Mutating a minibinder against an Actinomycetota TIR domain-containing protein

The surface covered by the binder was a mostly helical stretch near the N-terminus of the target, a TIR domain-containing protein from Actinomycetota. Hydrophobic side chains lay there among charged and polar ones.

Target sequence: MSTSDQQRKRLFEAVTRAEVSYELAKQAASRQGRTAPVRHKCFISYHGADIVGVTDFVEKFNDVFIPRVVGVSDSDHFKDPVSSEDEEYIKQQIGSKYLSDSTVTILYVGKCTWARKFVDWELSSSLRNDPVNKRNGLLALTPADRSTNTLPDRFADNWAKDGSRYARYHYYPQSADDLRGWIEDAFKARDSRSNLINNKRALRKINSACP

Starting binder, 63 residues: SEEERQREEALKLYRRAKKIFSALGDFKSFEEFLNFYRLLIKILGPRAAEALRRLIEEALARQ

Co-folded model of the target and the binder:
Amino acid sequence: MSTSDQQRKRLFEAVTRAEVSYELAKQAASRQGRTAPVRHKCFISYHGADIVGVTDFVEKFNDVFIPRVVGVSDSDHFKDPVSSEDEEYIKQQIGSKYLSDSTVTILYVGKCTWARKFVDWELSSSLRNDPVNKRNGLLALTPADRSTNTLPDRFADNWAKDGSRYARYHYYPQSADDLRGWIEDAFKARDSRSNLINNKRALRKINSACP
Amino acid sequence: SEEERQREEALKLYRRAKKIFSALGDFKSFEEFLNFYRLLIKILGPRAAEALRRLIEEALARQ
Repeated sequence: MSTSDQQRKRLFEAVTRAEVSYELAKQAASRQGRTAPVRHKCFISYHGADIVGVTDFVEKFNDVFIPRVVGVSDSDHFKDPVSSEDEEYIKQQIGSKYLSDSTVTILYVGKCTWARKFVDWELSSSLRNDPVNKRNGLLALTPADRSTNTLPDRFADNWAKDGSRYARYHYYPQSADDLRGWIEDAFKARDSRSNLINNKRALRKINSACP
Repeated sequence: SEEERQREEALKLYRRAKKIFSALGDFKSFEEFLNFYRLLIKILGPRAAEALRRLIEEALARQ
């Protein structure tokens, strides 16, 4: 098994642990005559180079949210399109297979995340104006070292430091309570500030170079 | 059989886990734990059993 395959398997295992964590919490609450707090399904958009940091993030916060990720399931994963028809098919697959049951998108902002075509497409799908599949809330996080890397252009279209736009951008969480609050804010933004969404930018056609 | 294998693995887990289940999810019996164990596998697939084991081991290590 290659190093890349081992890293994807580790991420899939981390995702499964978060799902079991929620089932266990629901069981515990039920035995006490309570309902467990709702955990939101969060799609994580990330560059493959950052997979170790994303895995660590999912593991550390496995009691906060239910993670959704591309490239770690038994399903197909995307390649660069050969034609513009493949582009529309790939956009549909992102929406239908990977984001359709999530409500919040978490962007993990590594060094070269800004340069990735599929990250741009995932952000565009998250900000969709679709009456059937309601758009996702959107937040971004720095890596654990708190590096403030270049933001993807589509995210930057939706963020301002003064909090006046649709999305929020935080340093890596120092506590489960912080992350839980940020996810809840992003979830509520879908109703309270969706009029602030700017999704006008054309989709990236290629990856950019990132040294 | 697969059902017998699941029961045996769940029993091993239950014996390890009962020391930590007291306040937050204490199962009243092994049969109750076994039912939950099998439900996890049904809902989330066979990898859910390993995920549960890891969560229990991490909780035991924190004591």

The binder's second and third helices lay along target residues F12 to R31, and a binder loop also reached target R31. All structures and effects described here were computed, with each effect taken from a model's assessment of the predicted interface, and none was measured. Each mutant was made from the working design, meaning the best binder up to that point.

1. S1N with D26E was predicted to be harmless but no help, and was not kept. Binder position 1 had no lasting target contact in either form. Loop position 26 hydrogen-bonded to target R31 through the backbone both times, an interaction probably indifferent to the longer side chain.

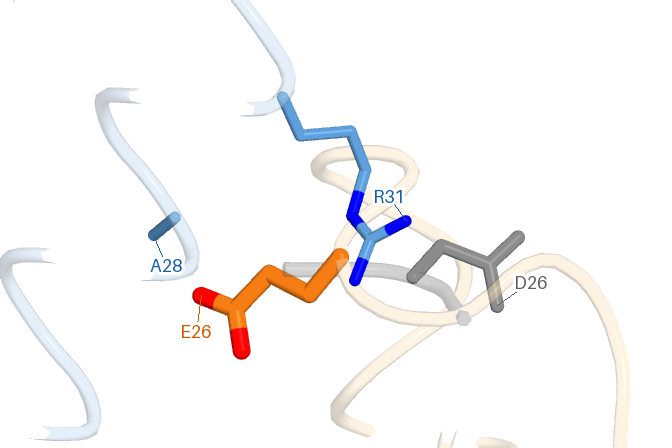
D26E beside target A28 and R31, with the old side chain gray, the new one orange and target residues blue. These views use one predicted model apiece and draw its polar contacts as dashes; the text follows the consensus of the predictions, so the two can differ.

2. D26T with K28E made a far poorer predicted binder. In the binder's loop, D26 had hydrogen-bonded to target R31 and K28 had grazed it. The mutant could not be placed reliably on the target, and neither replacement could be blamed alone.

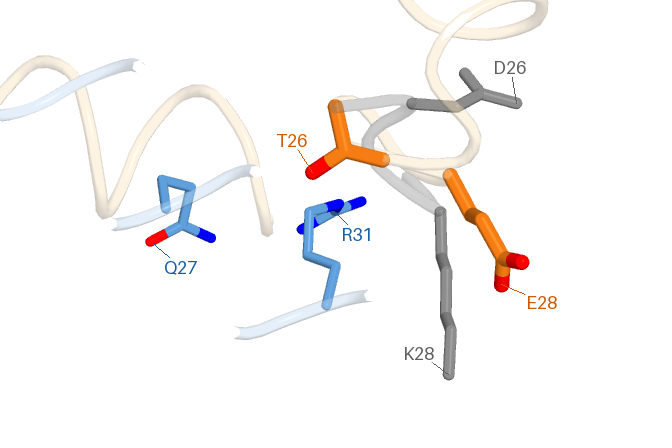
D26T and K28E overlaid on the earlier pose, with target Q27 and R31.

3. G25F with F36T was expected to reduce affinity sharply. Binder G25 had made a backbone hydrogen bond to target R31, while F36, on helix 2, had rested against target E23, L24 and Q27. No dependable arrangement emerged, perhaps because the loop lost its flexible glycine or the helix its broad ring.

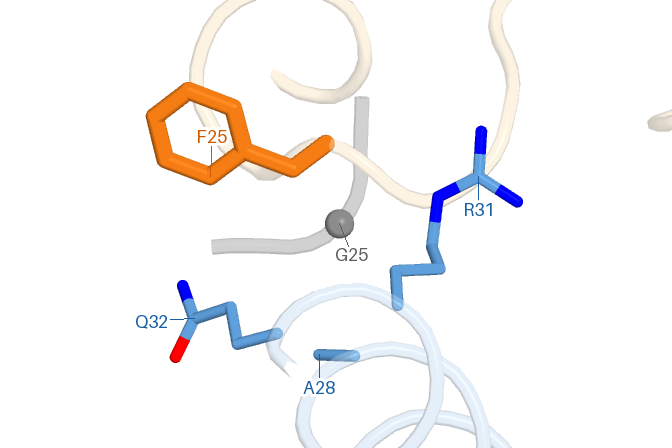
G25F overlaid on the earlier pose, with target A28, R31 and Q32.

4. The A51Y and R54T mutant was much less likely to bind, by the model. On binder helix 3, A51 had nestled against target T16, R17 and V20, with R54 near target R17. The mutant's placement was uncertain. Tyrosine may have been too bulky, though threonine could also have contributed.

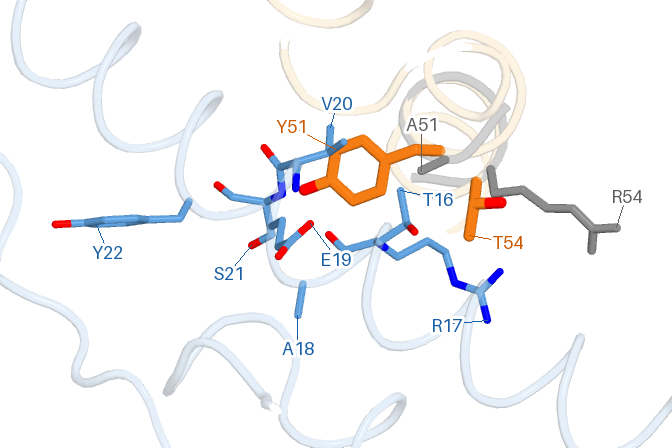
A51Y and R54T superimposed on the earlier pose, with target T16 through Y22.

5. F36V alone was predicted to diminish binding greatly. Without the ring that had covered target E23, L24 and Q27, the model found no convincing complex. Valine is also hydrophobic, so phenylalanine's reach and shape probably mattered.

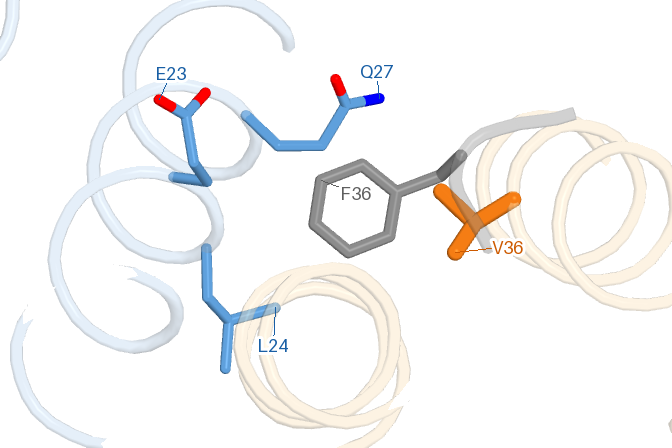
F36V overlaid on the earlier pose, with target E23, L24 and Q27.

6. K28R with A51S gave a much poorer predicted binder. The first replacement preserved a positive charge that had only brushed target R31, while the second added a hydroxyl where alanine had met target T16, R17 and V20. Burying that polar group may have been costly, but the complex was too uncertain to tell.

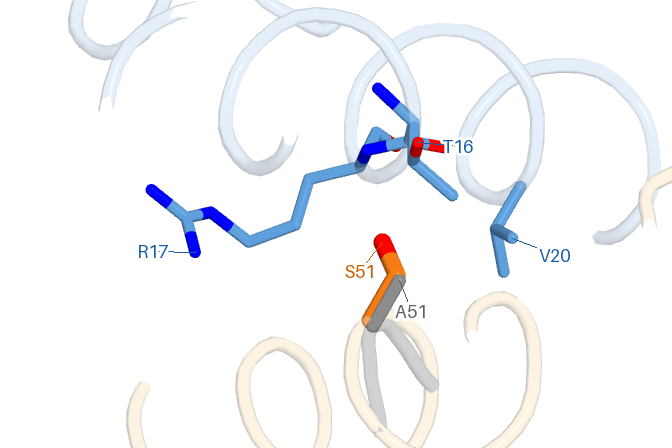
A51S superimposed on the earlier pose, with target T16, R17 and V20.

7. R54Q was predicted to boost binding, and this mutant became the working design. The binder's arginine had sat near target R17, positive charge beside positive charge. Neutral glutamine lay against R17 and hydrogen-bonded to it, apparently exchanging repulsion for a favorable contact.

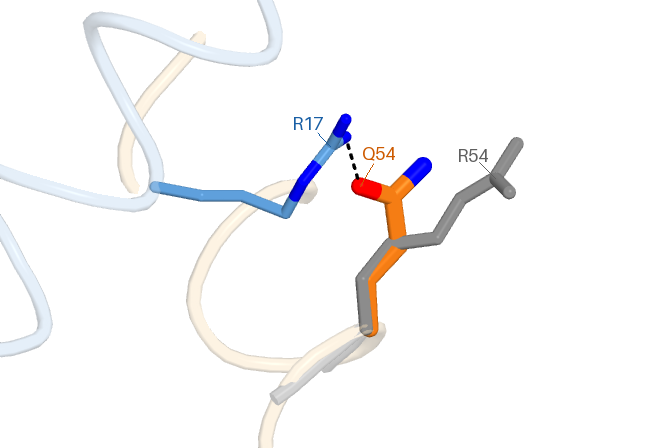
R54Q beside target R17.

8. I43E with Q54R was expected to reduce affinity. Binder I43 had leaned on target E23, but the binder shifted and the new glutamate formed a salt bridge with target R17. The restored arginine lost glutamine's hold on R17 and only skimmed target E23 and Q27. Charge repulsion at either original site might have driven the move.

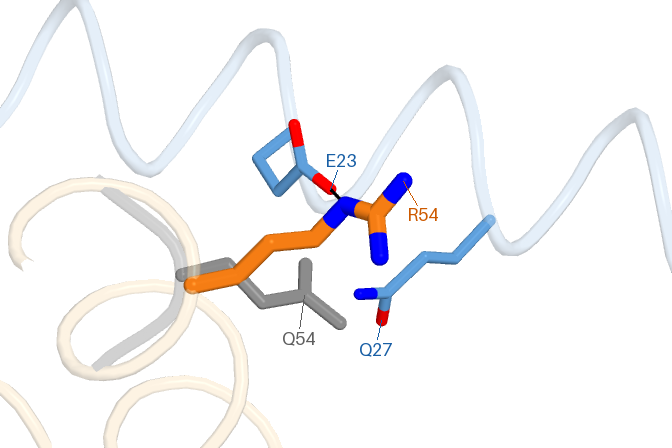
Q54R with target E23 and Q27, the old binder overlaid on the new pose.

9. F21W with I43K was predicted to be helpful, and both entered the working design. Binder position 21 made no consistent target contact before or after. On helix 2, K43 still lay against target E23 and added a salt bridge to it, despite the like charge of nearby target K26. That bridge was a plausible cause, though neither replacement was tested alone.

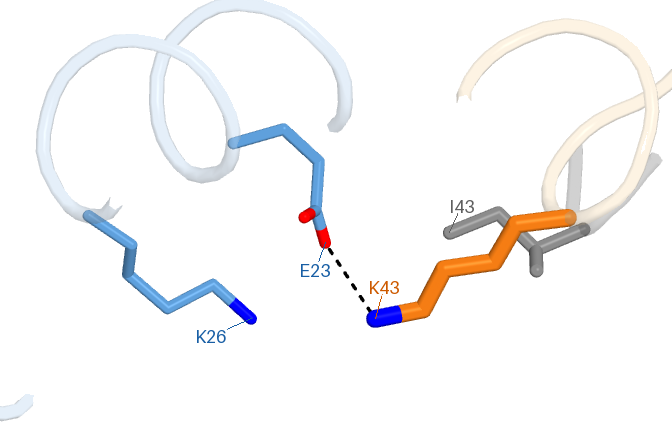
I43K beside target E23 and K26.

10. A48E with Q54T left the binder far less likely to bind, by the model. Binder A48 had lightly touched target T16 and V20, and Q54 had hydrogen-bonded to target R17. No trustworthy complex resulted, possibly because of a charge beside the valine or threonine's shorter reach.

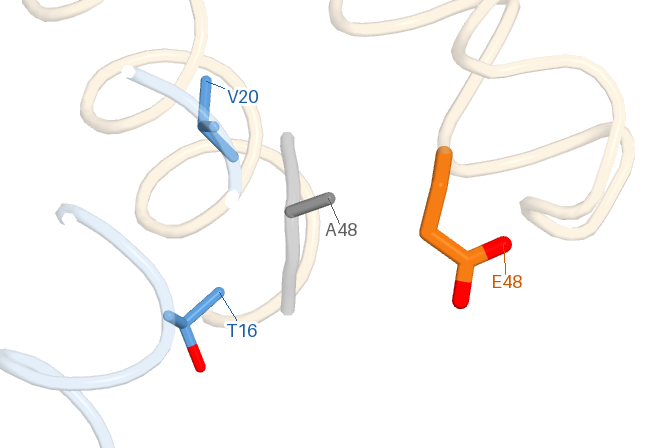
A48E overlaid on the earlier pose, with target T16 and V20.

11. L44G was predicted to be harmful. This helix 2 leucine had covered target E19 and V20, whereas glycine held no lasting contact, and binder K43 also stopped resting on target E23. Leucine seemed both to supply hydrophobic surface and to steady its neighbor.

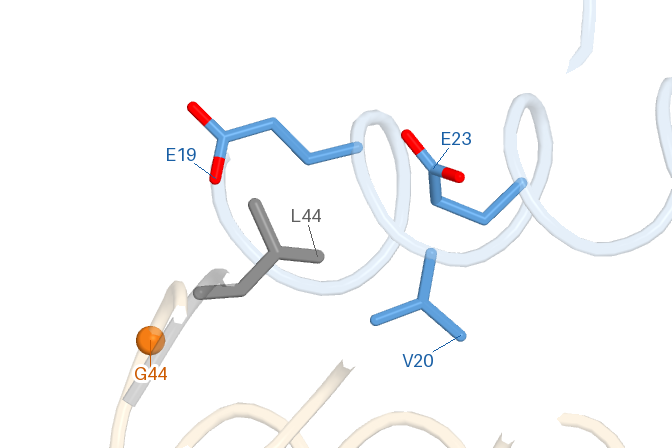
L44G beside target E19, V20 and E23.

12. F27Y with E32L was expected to reduce affinity severely. Binder F27 had lain against target Q27, and E32 had formed a salt bridge with target R31. Leucine cannot make that bridge, but with no reliable placement, its effect could not be separated from that of tyrosine's hydroxyl.

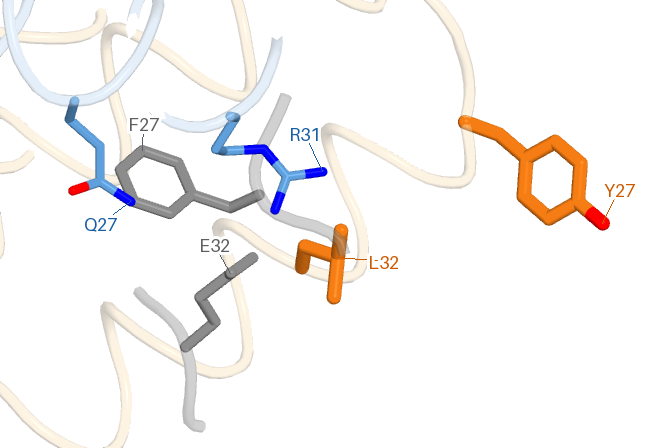
F27Y and E32L superimposed on the earlier pose, with target Q27 and R31.

13. A51S with E58Y produced a far poorer predicted binder. Serine still met target T16 and R17 but lost V20, and binder L55 lost target S21. Binder E58 had been near the like-charged target E59, while tyrosine found no steady partner. This second setback involving A51S suggested a preference for alanine, without isolating it.

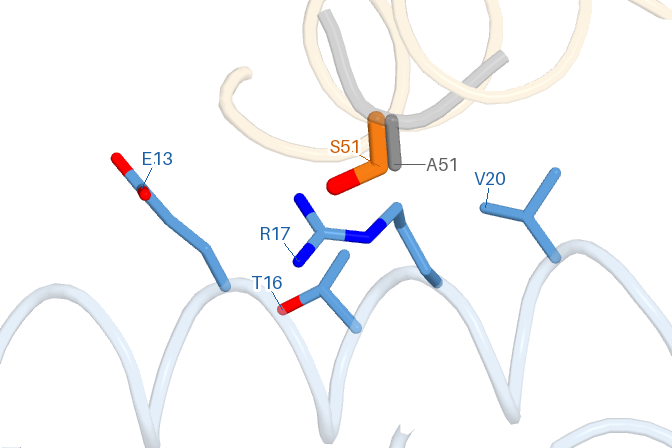
A51S beside target E13, T16, R17 and V20.

14. K28Q was predicted to leave binding about the same, and was not kept. Lysine and glutamine each only grazed target R31, so this loop charge apparently contributed little.

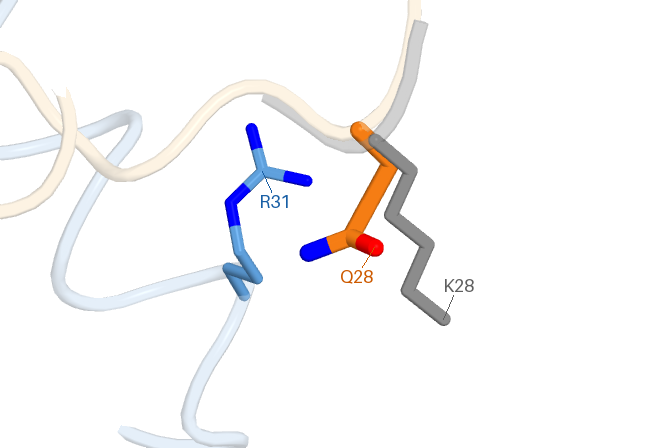
K28Q beside target R31.

15. L11R with L39K was expected to enhance affinity, and both joined the working design. Leucines on binder helices 1 and 2 became positively charged residues. Neither position held a steady target contact before or after, so the contacts did not explain the gain.

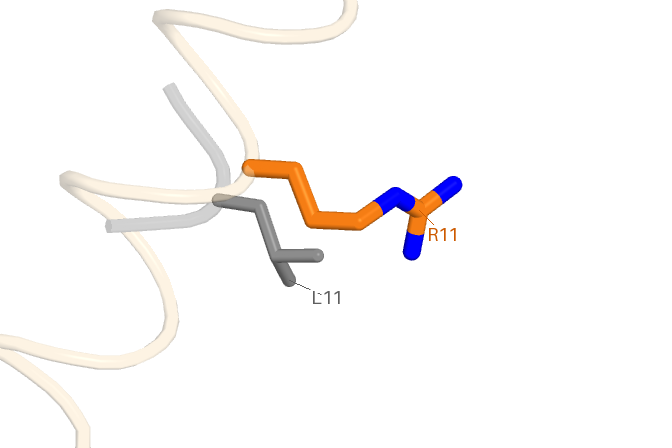
L11R, with no target residue close enough to draw.

16. D26H with A51R was predicted to be very harmful. Binder D26 had rested on target R31, and A51 on target T16, R17 and V20. The mutant had no clear placement. Arginine could have crowded that site and repelled target R17, although histidine's share was unknown.

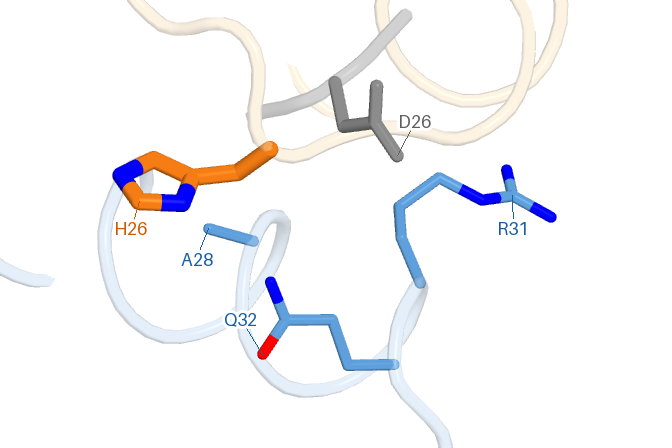
D26H overlaid on the earlier pose, with target A28, R31 and Q32.

17. E32G with F36M was predicted to diminish binding steeply. Binder helix 2 gave up both the acid that had paired with target R31 and the ring that had spanned target E23, L24 and Q27. Either loss might explain why no credible complex emerged.

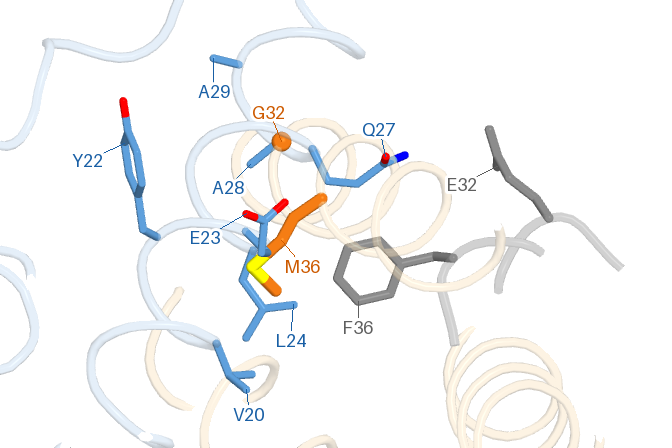
F36M and E32G superimposed on the earlier pose, with target residues including E23, L24 and Q27.

The best design overall carried L11R, F21W, L39K, I43K and R54Q. It was a far better predicted binder than the start, with a confidently modelled interface.

Final sequence: SEEERQREEARKLYRRAKKIWSALGDFKSFEEFLNFYRKLIKKLGPRAAEALRQLIEEALARQ

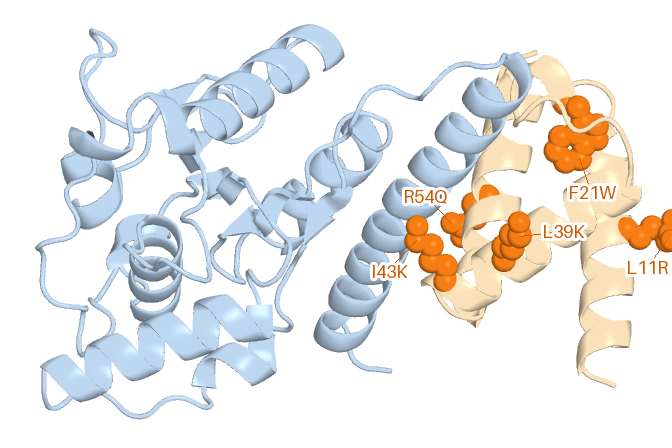
The final complex, with the target pale blue, the binder pale orange and side chains that differ from the start as orange spheres.

Against this target, the predictions favored a hydrophobic center. On the binder, that meant a large ring at F36 over target E23, L24 and Q27, leucines at 40, 44, 52 and 55 around target V20, and probably a small nonpolar residue at 51. Binder F27 and R47 extended the footprint to target Q27 and F12, respectively.

Around that center, the predictions favored complementary polar groups. Binder E32 paired with target R31, and binder K43 with target E23. Target R17 was best met by neutral glutamine at binder position 54, which in the final model lay against it without the earlier hydrogen bond, while binder E58 supplied a salt bridge. The clearest things to avoid were shrinking binder F36 or L44 and facing target R17 with another arginine. Bulky or polar residues at binder position 51 also looked unfavorable, though that evidence came only from paired replacements.